The target is a halobacterial output domain-containing protein from Haloferax.

Target sequence: MPAEKVPLSIAVVEAVADAQRLDPLNLPAPLTDAVDPDALDALFRNGTGHVSFDYCGNKVTAGADGSVEVTPLKEV

Starting antibody Fv, with its heavy (H:) and light (L:) chains each numbered sequentially: VH: EVQLQQSGPELVKPGASVKMSCKASGYTFTDNAMHWVKQKPGQGLEWIGYILPKYGYAKYNEKFKGKATLTSDKSSSTAYMELSSLASEDSAVYYCARHDGQPPFAYWGQGTLVTVSA VL: NIMMTQSPSSLAVSAGEKVTMSCKSSQSLFNSEDQKNFLAWYQQKPGQSPKLLIYWASTRASGVPDRFTGSGSGTDFTLTISSVQAEDLAVYYCHQNILTNTFGGGTKLEIK

In silico complex, binder last:
Amino acid sequence: MPAEKVPLSIAVVEAVADAQRLDPLNLPAPLTDAVDPDALDALFRNGTGHVSFDYCGNKVTAGADGSVEVTPLKEV
Amino acid sequence: EVQLQQSGPELVKPGASVKMSCKASGYTFTDNAMHWVKQKPGQGLEWIGYILPKYGYAKYNEKFKGKATLTSDKSSSTAYMELSSLASEDSAVYYCARHDGQPPFAYWGQGTLVTVSA
Amino acid sequence: NIMMTQSPSSLAVSAGEKVTMSCKSSQSLFNSEDQKNFLAWYQQKPGQSPKLLIYWASTRASGVPDRFTGSGSGTDFTLTISSVQAEDLAVYYCHQNILTNTFGGGTKLEIK
Repeated sequence: MPAEKVPLSIAVVEAVADAQRLDPLNLPAPLTDAVDPDALDALFRNGTGHVSFDYCGNKVTAGADGSVEVTPLKEV
Repeated sequence: EVQLQQSGPELVKPGASVKMSCKASGYTFTDNAMHWVKQKPGQGLEWIGYILPKYGYAKYNEKFKGKATLTSDKSSSTAYMELSSLASEDSAVYYCARHDGQPPFAYWGQGTLVTVSA
Repeated sequence: NIMMTQSPSSLAVSAGEKVTMSCKSSQSLFNSEDQKNFLAWYQQKPGQSPKLLIYWASTRASGVPDRFTGSGSGTDFTLTISSVQAEDLAVYYCHQNILTNTFGGGTKLEIK
């Protein structure tokens, strides 16, 4: 599949929405509540690294390669 | 006051393309998705897709991939839709609608009538 | 793909009468995290753009008269107009936006 260059902020919102089975435009909180979306889009200079943060009840790990992993936060 | 002003009616021949516009005012254009909706004469509403103007990122109803192309111009606060390879089934009114999250589609353009006639 | 089915396709009533119309979805529109149904109703008067009436199944949009009431949950939803007025002549559409966007086929309301 050809790689489409989507901003990482969009990739994060779409991955979280998929995990919640909800349209990304209807998530209950904007990404800016968790991280600066513009900073996230500009974070990686040369295609390596990752960042993790909490968003909409999930642990989100976003990679410089555009990958996004979403794991529900564990309740104790 | 939020306003969505759409371009005027289009009369086009089969096989041609048409590009219509939706000029937004009264809000920050890059803050909201802009959706497009088709309505054939005397028929219901059919969602085409949306664009995120901040990114130029568009998503489409699968039915309209290859038919519709969504773009925008941030400097003029204008969203565009181009319809290609026009046929009689493309004759419709096309609306733009702003995504408000909650509530959904609270603001609609006045519609652009496209008539495909031999 | 979520299919939306409205019934009846049309009806005619006298002013002052109560009207109900149905909208059914092929999948649940309820999101358990939000505790909301992602179902909206629109009114489209002749020659006009659609106007939002109801969202979250039962919340009236700003400026919508009290005679419009939305109800239902999951896959079965109803729009009720408690005392129909002449200006209510329109087609009414339901709309799901839990996953993409799908409109029902519409219910045309005529006033005798």

Everything we say here about structures and binding comes from computational prediction, not from measurement.

## Variant 1: CDR-L1

We begin with L:Glu33→His, where the glutamate makes no lasting contact with the target. This variant is predicted to bind more avidly than the starting design, so it becomes our reference. The histidine packs against Gln20 (residues without a prefix are the target's). Its ring probably gives that side chain a surface to rest on.

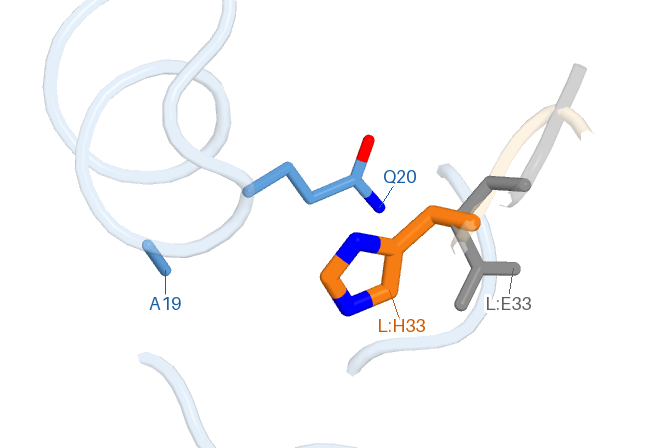
L:Glu33→His near Ala19 and Gln20, with the old side chain gray, the new one orange and target residues blue. In every panel, a dashed line is a polar contact in that particular model; the text counts only contacts that most of the models share.

## Variant 2: CDR-L1

Next is L:Phe38→Tyr, at a ring that lies against Leu22 and Asn26. If the binder takes on this edit, its engagement is expected to be impaired, and we keep the reference. Tyrosine holds both contacts, while L:Asn31 gains Leu22 and L:Asp34 loses Pro28. The added hydroxyl may nudge the loop, though the contacts leave the cause unclear.

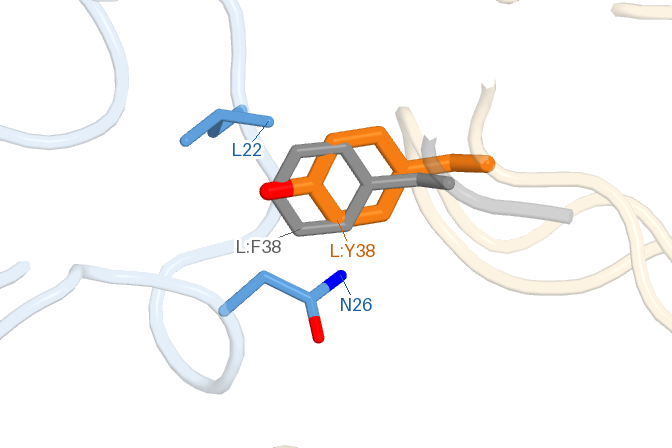
L:Phe38→Tyr beside Leu22 and Asn26.

## Variant 3: CDR-H2

Now consider H:Tyr50→Ile + H:Leu52→Val. The tyrosine packs against Leu25, and the leucine just brushes Ile10 and Leu25. For this pair, predicted binding is far lower, so we drop it. No reliable complex emerges. Two smaller, β-branched side chains may leave this hydrophobic patch poorly covered, but we cannot separate their effects.

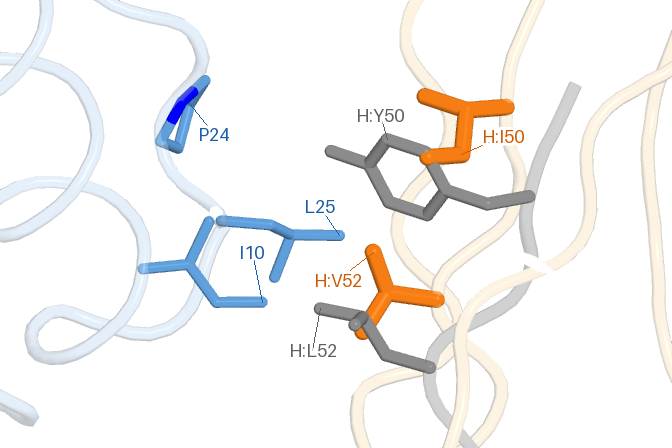
H:Tyr50→Ile + H:Leu52→Val with Ile10, Pro24 and Leu25.

## Variant 4: CDR-H2 and CDR-L1

Take H:Tyr57→Leu + L:Phe38→His. The tyrosine packs on Ile10 and hydrogen-bonds to Glu14, while the phenylalanine touches Leu22 and Asn26. The predicted binding outlook is neutral, and the reference stays.

The new leucine only grazes Ile10, the histidine keeps just Leu22, and L:Asp34 loses Pro28. Meanwhile, L:Asn31 picks up Leu22 and a hydrogen bond to the Arg21 backbone, which may offset those losses.

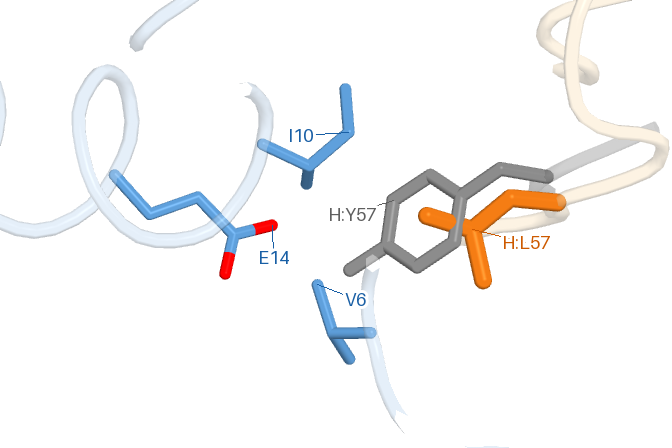
H:Tyr57→Leu with Val6, Ile10 and Glu14.

## Variant 5: CDR-H2 and CDR-L1

Here we have H:Leu52→Phe + L:His33→Phe, replacing a light touch on Ile10 and Leu25 and the packing on Gln20. The variant is predicted to bind much less avidly than the reference, and we set it aside. The prediction cannot place the binder with confidence. A bulkier ring could crowd H:52, or L:33 could miss histidine's polarity; either remains possible.

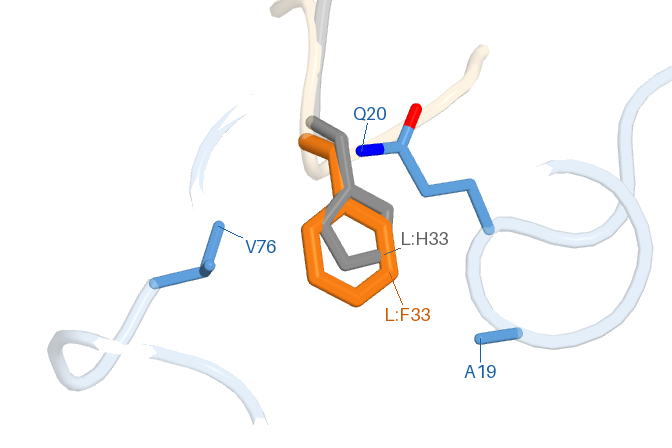
L:His33→Phe with Ala19, Gln20 and Val76.

## Variant 6: CDR-H3

With H:His99→Phe, we change a residue that packs on Leu25 and hydrogen-bonds to both its backbone and Asn26. If the binder takes on this edit, its engagement is expected to be severely impaired, so histidine stays. There is no dependable bound model. Phenylalanine offers a ring but no nitrogens, which suggests that the hydrogen bonds matter here.

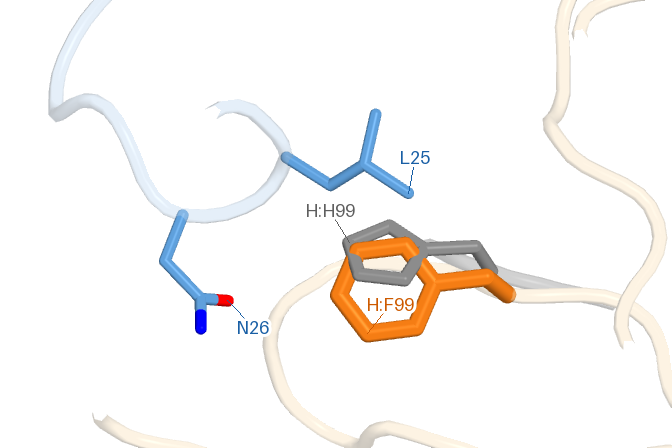
H:His99→Phe beside Leu25 and Asn26.

## Variant 7: CDR-H3 and CDR-L3

Now try H:His99→Ser + L:Asn97→Ser. The histidine engages Leu25 and Asn26, and the asparagine bonds to Asn26 through its own backbone. For these edits, computed binding is much lower, and neither is kept. We get no convincing complex. Serine is polar but may be too short to stand in for histidine, although the light-chain edit could also be responsible.

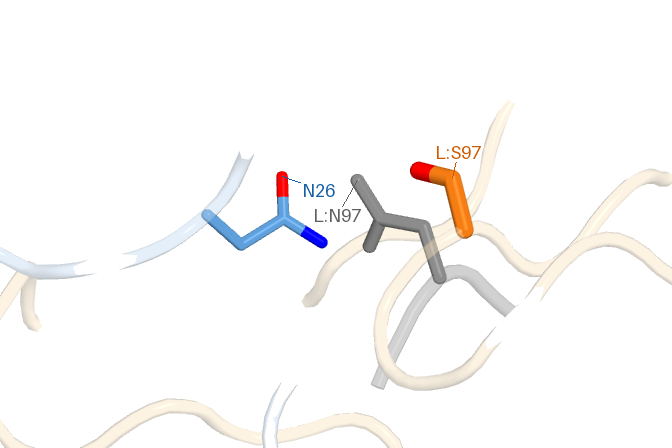
L:Asn97→Ser beside Asn26.

## Variant 8: CDR-L1 and CDR-L3

In L:Phe38→Tyr + L:Asn97→Ser, both old residues meet Asn26, and the phenylalanine also touches Leu22. The modelled binding outlook is strongly negative, so the reference stands.

The binder's placement becomes uncertain. Since L:Tyr38 alone costs less, serine appears to add damage of its own. A residue that bonds through its backbone may still need its side chain to shape the site.

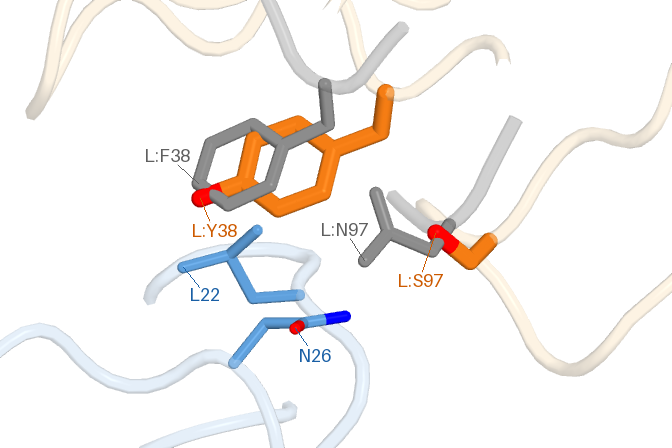
L:Phe38→Tyr + L:Asn97→Ser with Leu22 and Asn26.

## Variant 9: CDR-L1 and CDR-L3

Our next pair is L:Asp34→Glu + L:Asn97→Tyr. The aspartate rests on Pro28, and the asparagine makes that backbone bond to Asn26. This variant is predicted to bind more avidly than the reference, and takes its place.

Glutamate stays on Pro28, while tyrosine keeps the bond and adds packing against Asn26. L:Asn31 also gains Leu22 and a hydrogen bond to the Arg21 backbone. A closer fit around this target loop plausibly helps, but neither edit can claim the credit alone.

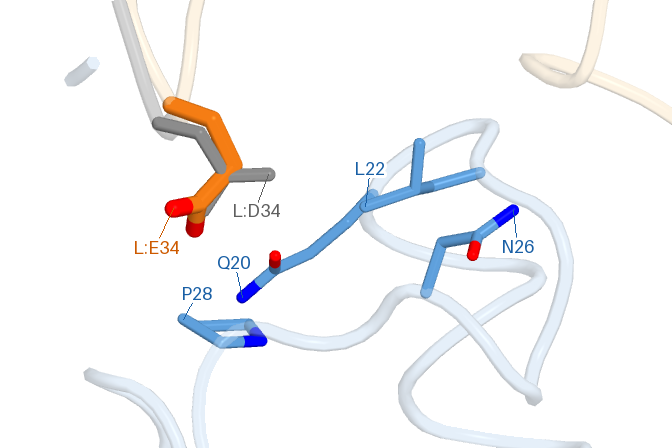
L:Asp34→Glu with Gln20, Leu22, Asn26 and Pro28.

## Variant 10: CDR-H3

We turn to H:Gly101→Met + H:Gln102→Gly. The glycine scarcely reaches Leu25 and Asn26, and the glutamine has no stable target contact. If the binder takes on both edits, its engagement is expected to be enhanced, and this becomes the reference.

Methionine extends onto Ala29 and Pro30, a nonpolar surface that suits its flexible chain. The new glycine has no steady partner, but may let the loop adjust. We see their effects only together.

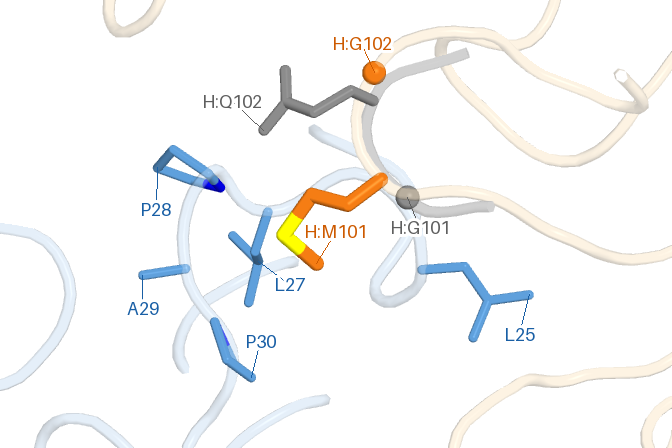
H:Gly101→Met + H:Gln102→Gly with Leu25, Leu27, Pro28, Ala29 and Pro30.

## Variant 11: CDR-H2 and CDR-L1

Consider H:Tyr57→Asp + L:Phe38→His. Here the tyrosine covers Val6 and Ile10 and hydrogen-bonds to Glu14, while the phenylalanine meets Leu22 and Asn26. For this combination, predicted binding is far lower, and we discard it.

No trustworthy arrangement is found. L:His38 is tolerated alongside H:Leu57 in variant 4, albeit in an earlier background, so suspicion falls on aspartate. It would put a negative charge near Glu14 and remove hydrophobic cover.

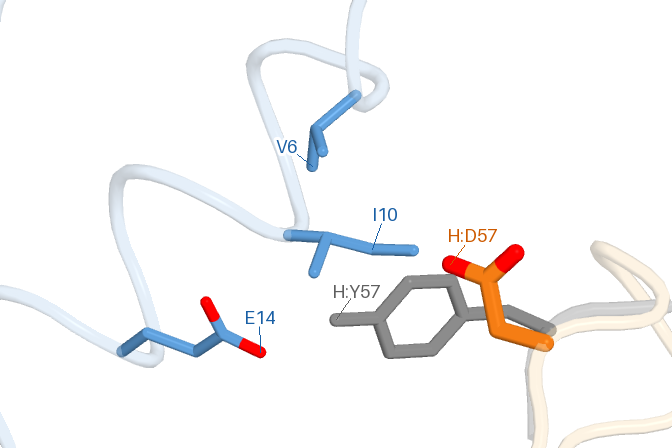
H:Tyr57→Asp with Val6, Ile10 and Glu14.

## Variant 12: CDR-H2 and CDR-L3

Next comes H:Leu52→Arg + L:Tyr97→Lys. In this reference the leucine packs on Ile10, and the tyrosine contacts Asn26 by packing and through its backbone. The computed binding outlook is very negative, so both edits go.

Arginine touches Leu25 instead, and lysine keeps the backbone bond but trades packing for further hydrogen bonding to Asn26. H:Lys54 loses its salt bridge to Asp38, and H:Tyr55 loses Pro7 and its hydrogen bond to Ser9. A long, charged side chain may be displacing CDR-H2, though lysine could contribute too.

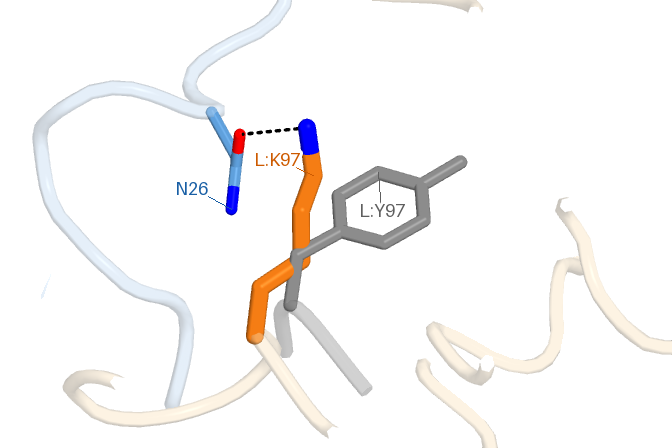
L:Tyr97→Lys beside Asn26.

## Variant 13: CDR-L1 and CDR-L3

Now take L:Phe38→Met + L:Leu99→Met. Both old residues pack on Leu22, and the phenylalanine also reaches Asn26. The variant is predicted to bind less avidly than the reference, which we retain.

Both methionines touch Leu22, and L:Met99 adds Arg21. However, L:38 loses Asn26, and H:Leu52 comes off Ile10. Flexible chains may define this site less well than the originals.

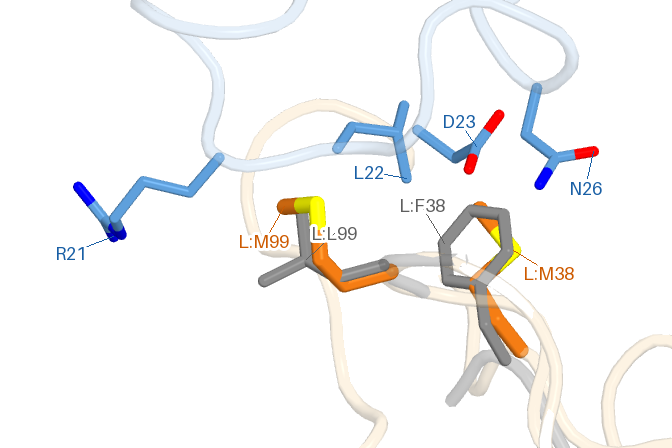
L:Phe38→Met + L:Leu99→Met with Arg21, Leu22, Asp23 and Asn26.

## Variant 14: CDR-L1 and CDR-L3

With L:Phe38→Leu + L:Tyr97→Trp, we replace two rings that flank Asn26, the first also touching Leu22. If the binder takes on this pair, its engagement is expected to be greatly impaired, and we leave it behind.

Tryptophan keeps tyrosine's contacts and adds hydrogen bonding to Asn26, while leucine gives up Leu22, which L:Ile98 now touches. Farther off, H:Leu52 loses Ile10, H:Tyr55 its bond to Ser9, and H:Met101 Ala29. Local repacking may shift the whole binder at the heavy chain's expense.

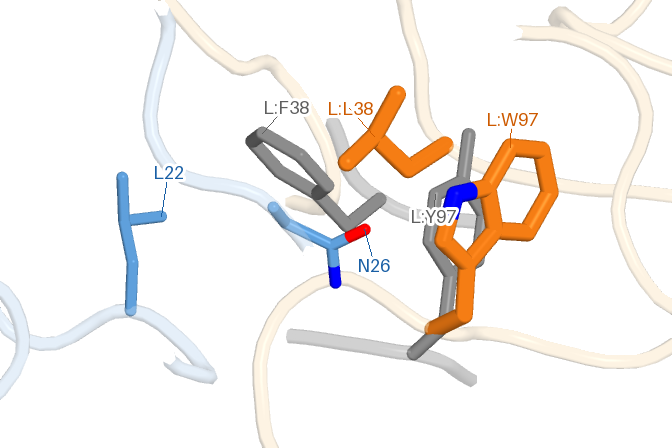
L:Phe38→Leu + L:Tyr97→Trp with Leu22 and Asn26.

## Variant 15: CDR-L1

Look at L:Asn31→Arg. The asparagine hydrogen-bonds to the backbones of Gln20 and Arg21 and packs on Leu22. For this edit, predicted binding is far lower, so asparagine stays.

Arginine keeps Leu22 and engages Gln20 more extensively, but loses the Arg21 bond. Packing also disappears between L:His33 and Gln20, L:Tyr97 and Asn26, and H:Leu52 and Ile10. The longer side chain seems to win its contacts by displacing others.

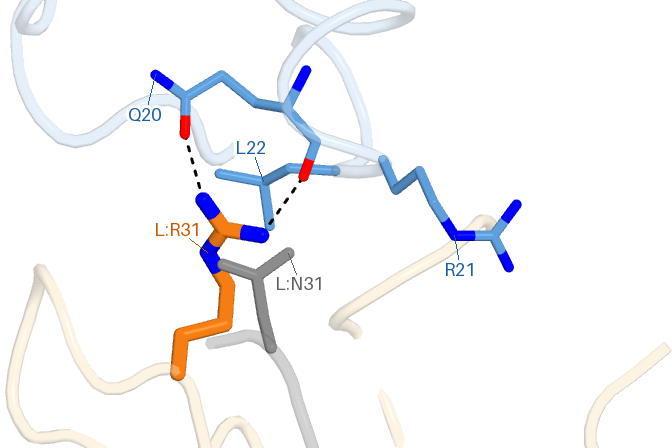
L:Asn31→Arg with Gln20, Arg21 and Leu22.

## What the target wants

Our best design is variant 10, carrying L:Glu33→His + L:Asp34→Glu + L:Asn97→Tyr + H:Gly101→Met + H:Gln102→Gly. It is predicted to bind far better than the start, with a confidently modelled interface.

Final sequence: VH: EVQLQQSGPELVKPGASVKMSCKASGYTFTDNAMHWVKQKPGQGLEWIGYILPKYGYAKYNEKFKGKATLTSDKSSSTAYMELSSLASEDSAVYYCARHDMGPPFAYWGQGTLVTVSA VL: NIMMTQSPSSLAVSAGEKVTMSCKSSQSLFNSHEQKNFLAWYQQKPGQSPKLLIYWASTRASGVPDRFTGSGSGTDFTLTISSVQAEDLAVYYCHQYILTNTFGGGTKLEIK

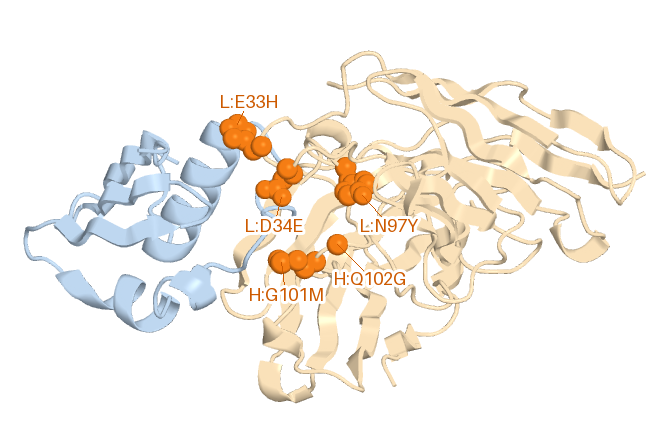
The whole final complex, with the target pale blue, the binder pale orange and the changed side chains as orange spheres.

So what do the predictions favor? At the center, they favor a close fit to the target loop from Arg21 to Pro30. H:Ala33 and H:Tyr50 cover Leu25, and H:His99 supplies a ring that can hydrogen-bond to the Leu25 backbone and Asn26. L:Phe38 and L:Tyr97 pack around Asn26, L:Leu99 meets Leu22, and the backbones of L:Ile98 and L:Thr100 hold Asp23.

Around the edges, they favor a compact amide at L:31 for the target's backbone and histidine at L:33 for Gln20. The best design also lays L:Glu34 on Pro28 and hydrophobic H:Met101 on Ala29 and Pro30.

CDR-H2 holds a second patch. H:Leu52, H:Tyr55 and H:Tyr57 cover the nonpolar surface of Val6, Pro7 and Ile10, with the tyrosines bonding to Ser9 and Glu14. H:Lys54 and H:Lys59 pair with Asp38 and Glu14.

The predictions argue against phenylalanine at H:99, arginine at L:31 and tyrosine at L:38. Paired edits also counsel caution with serine at L:97, an acid at H:57 or any replacement of H:Leu52. Above all, the predictions disfavor a new local contact that comes at the cost of established ones across the interface.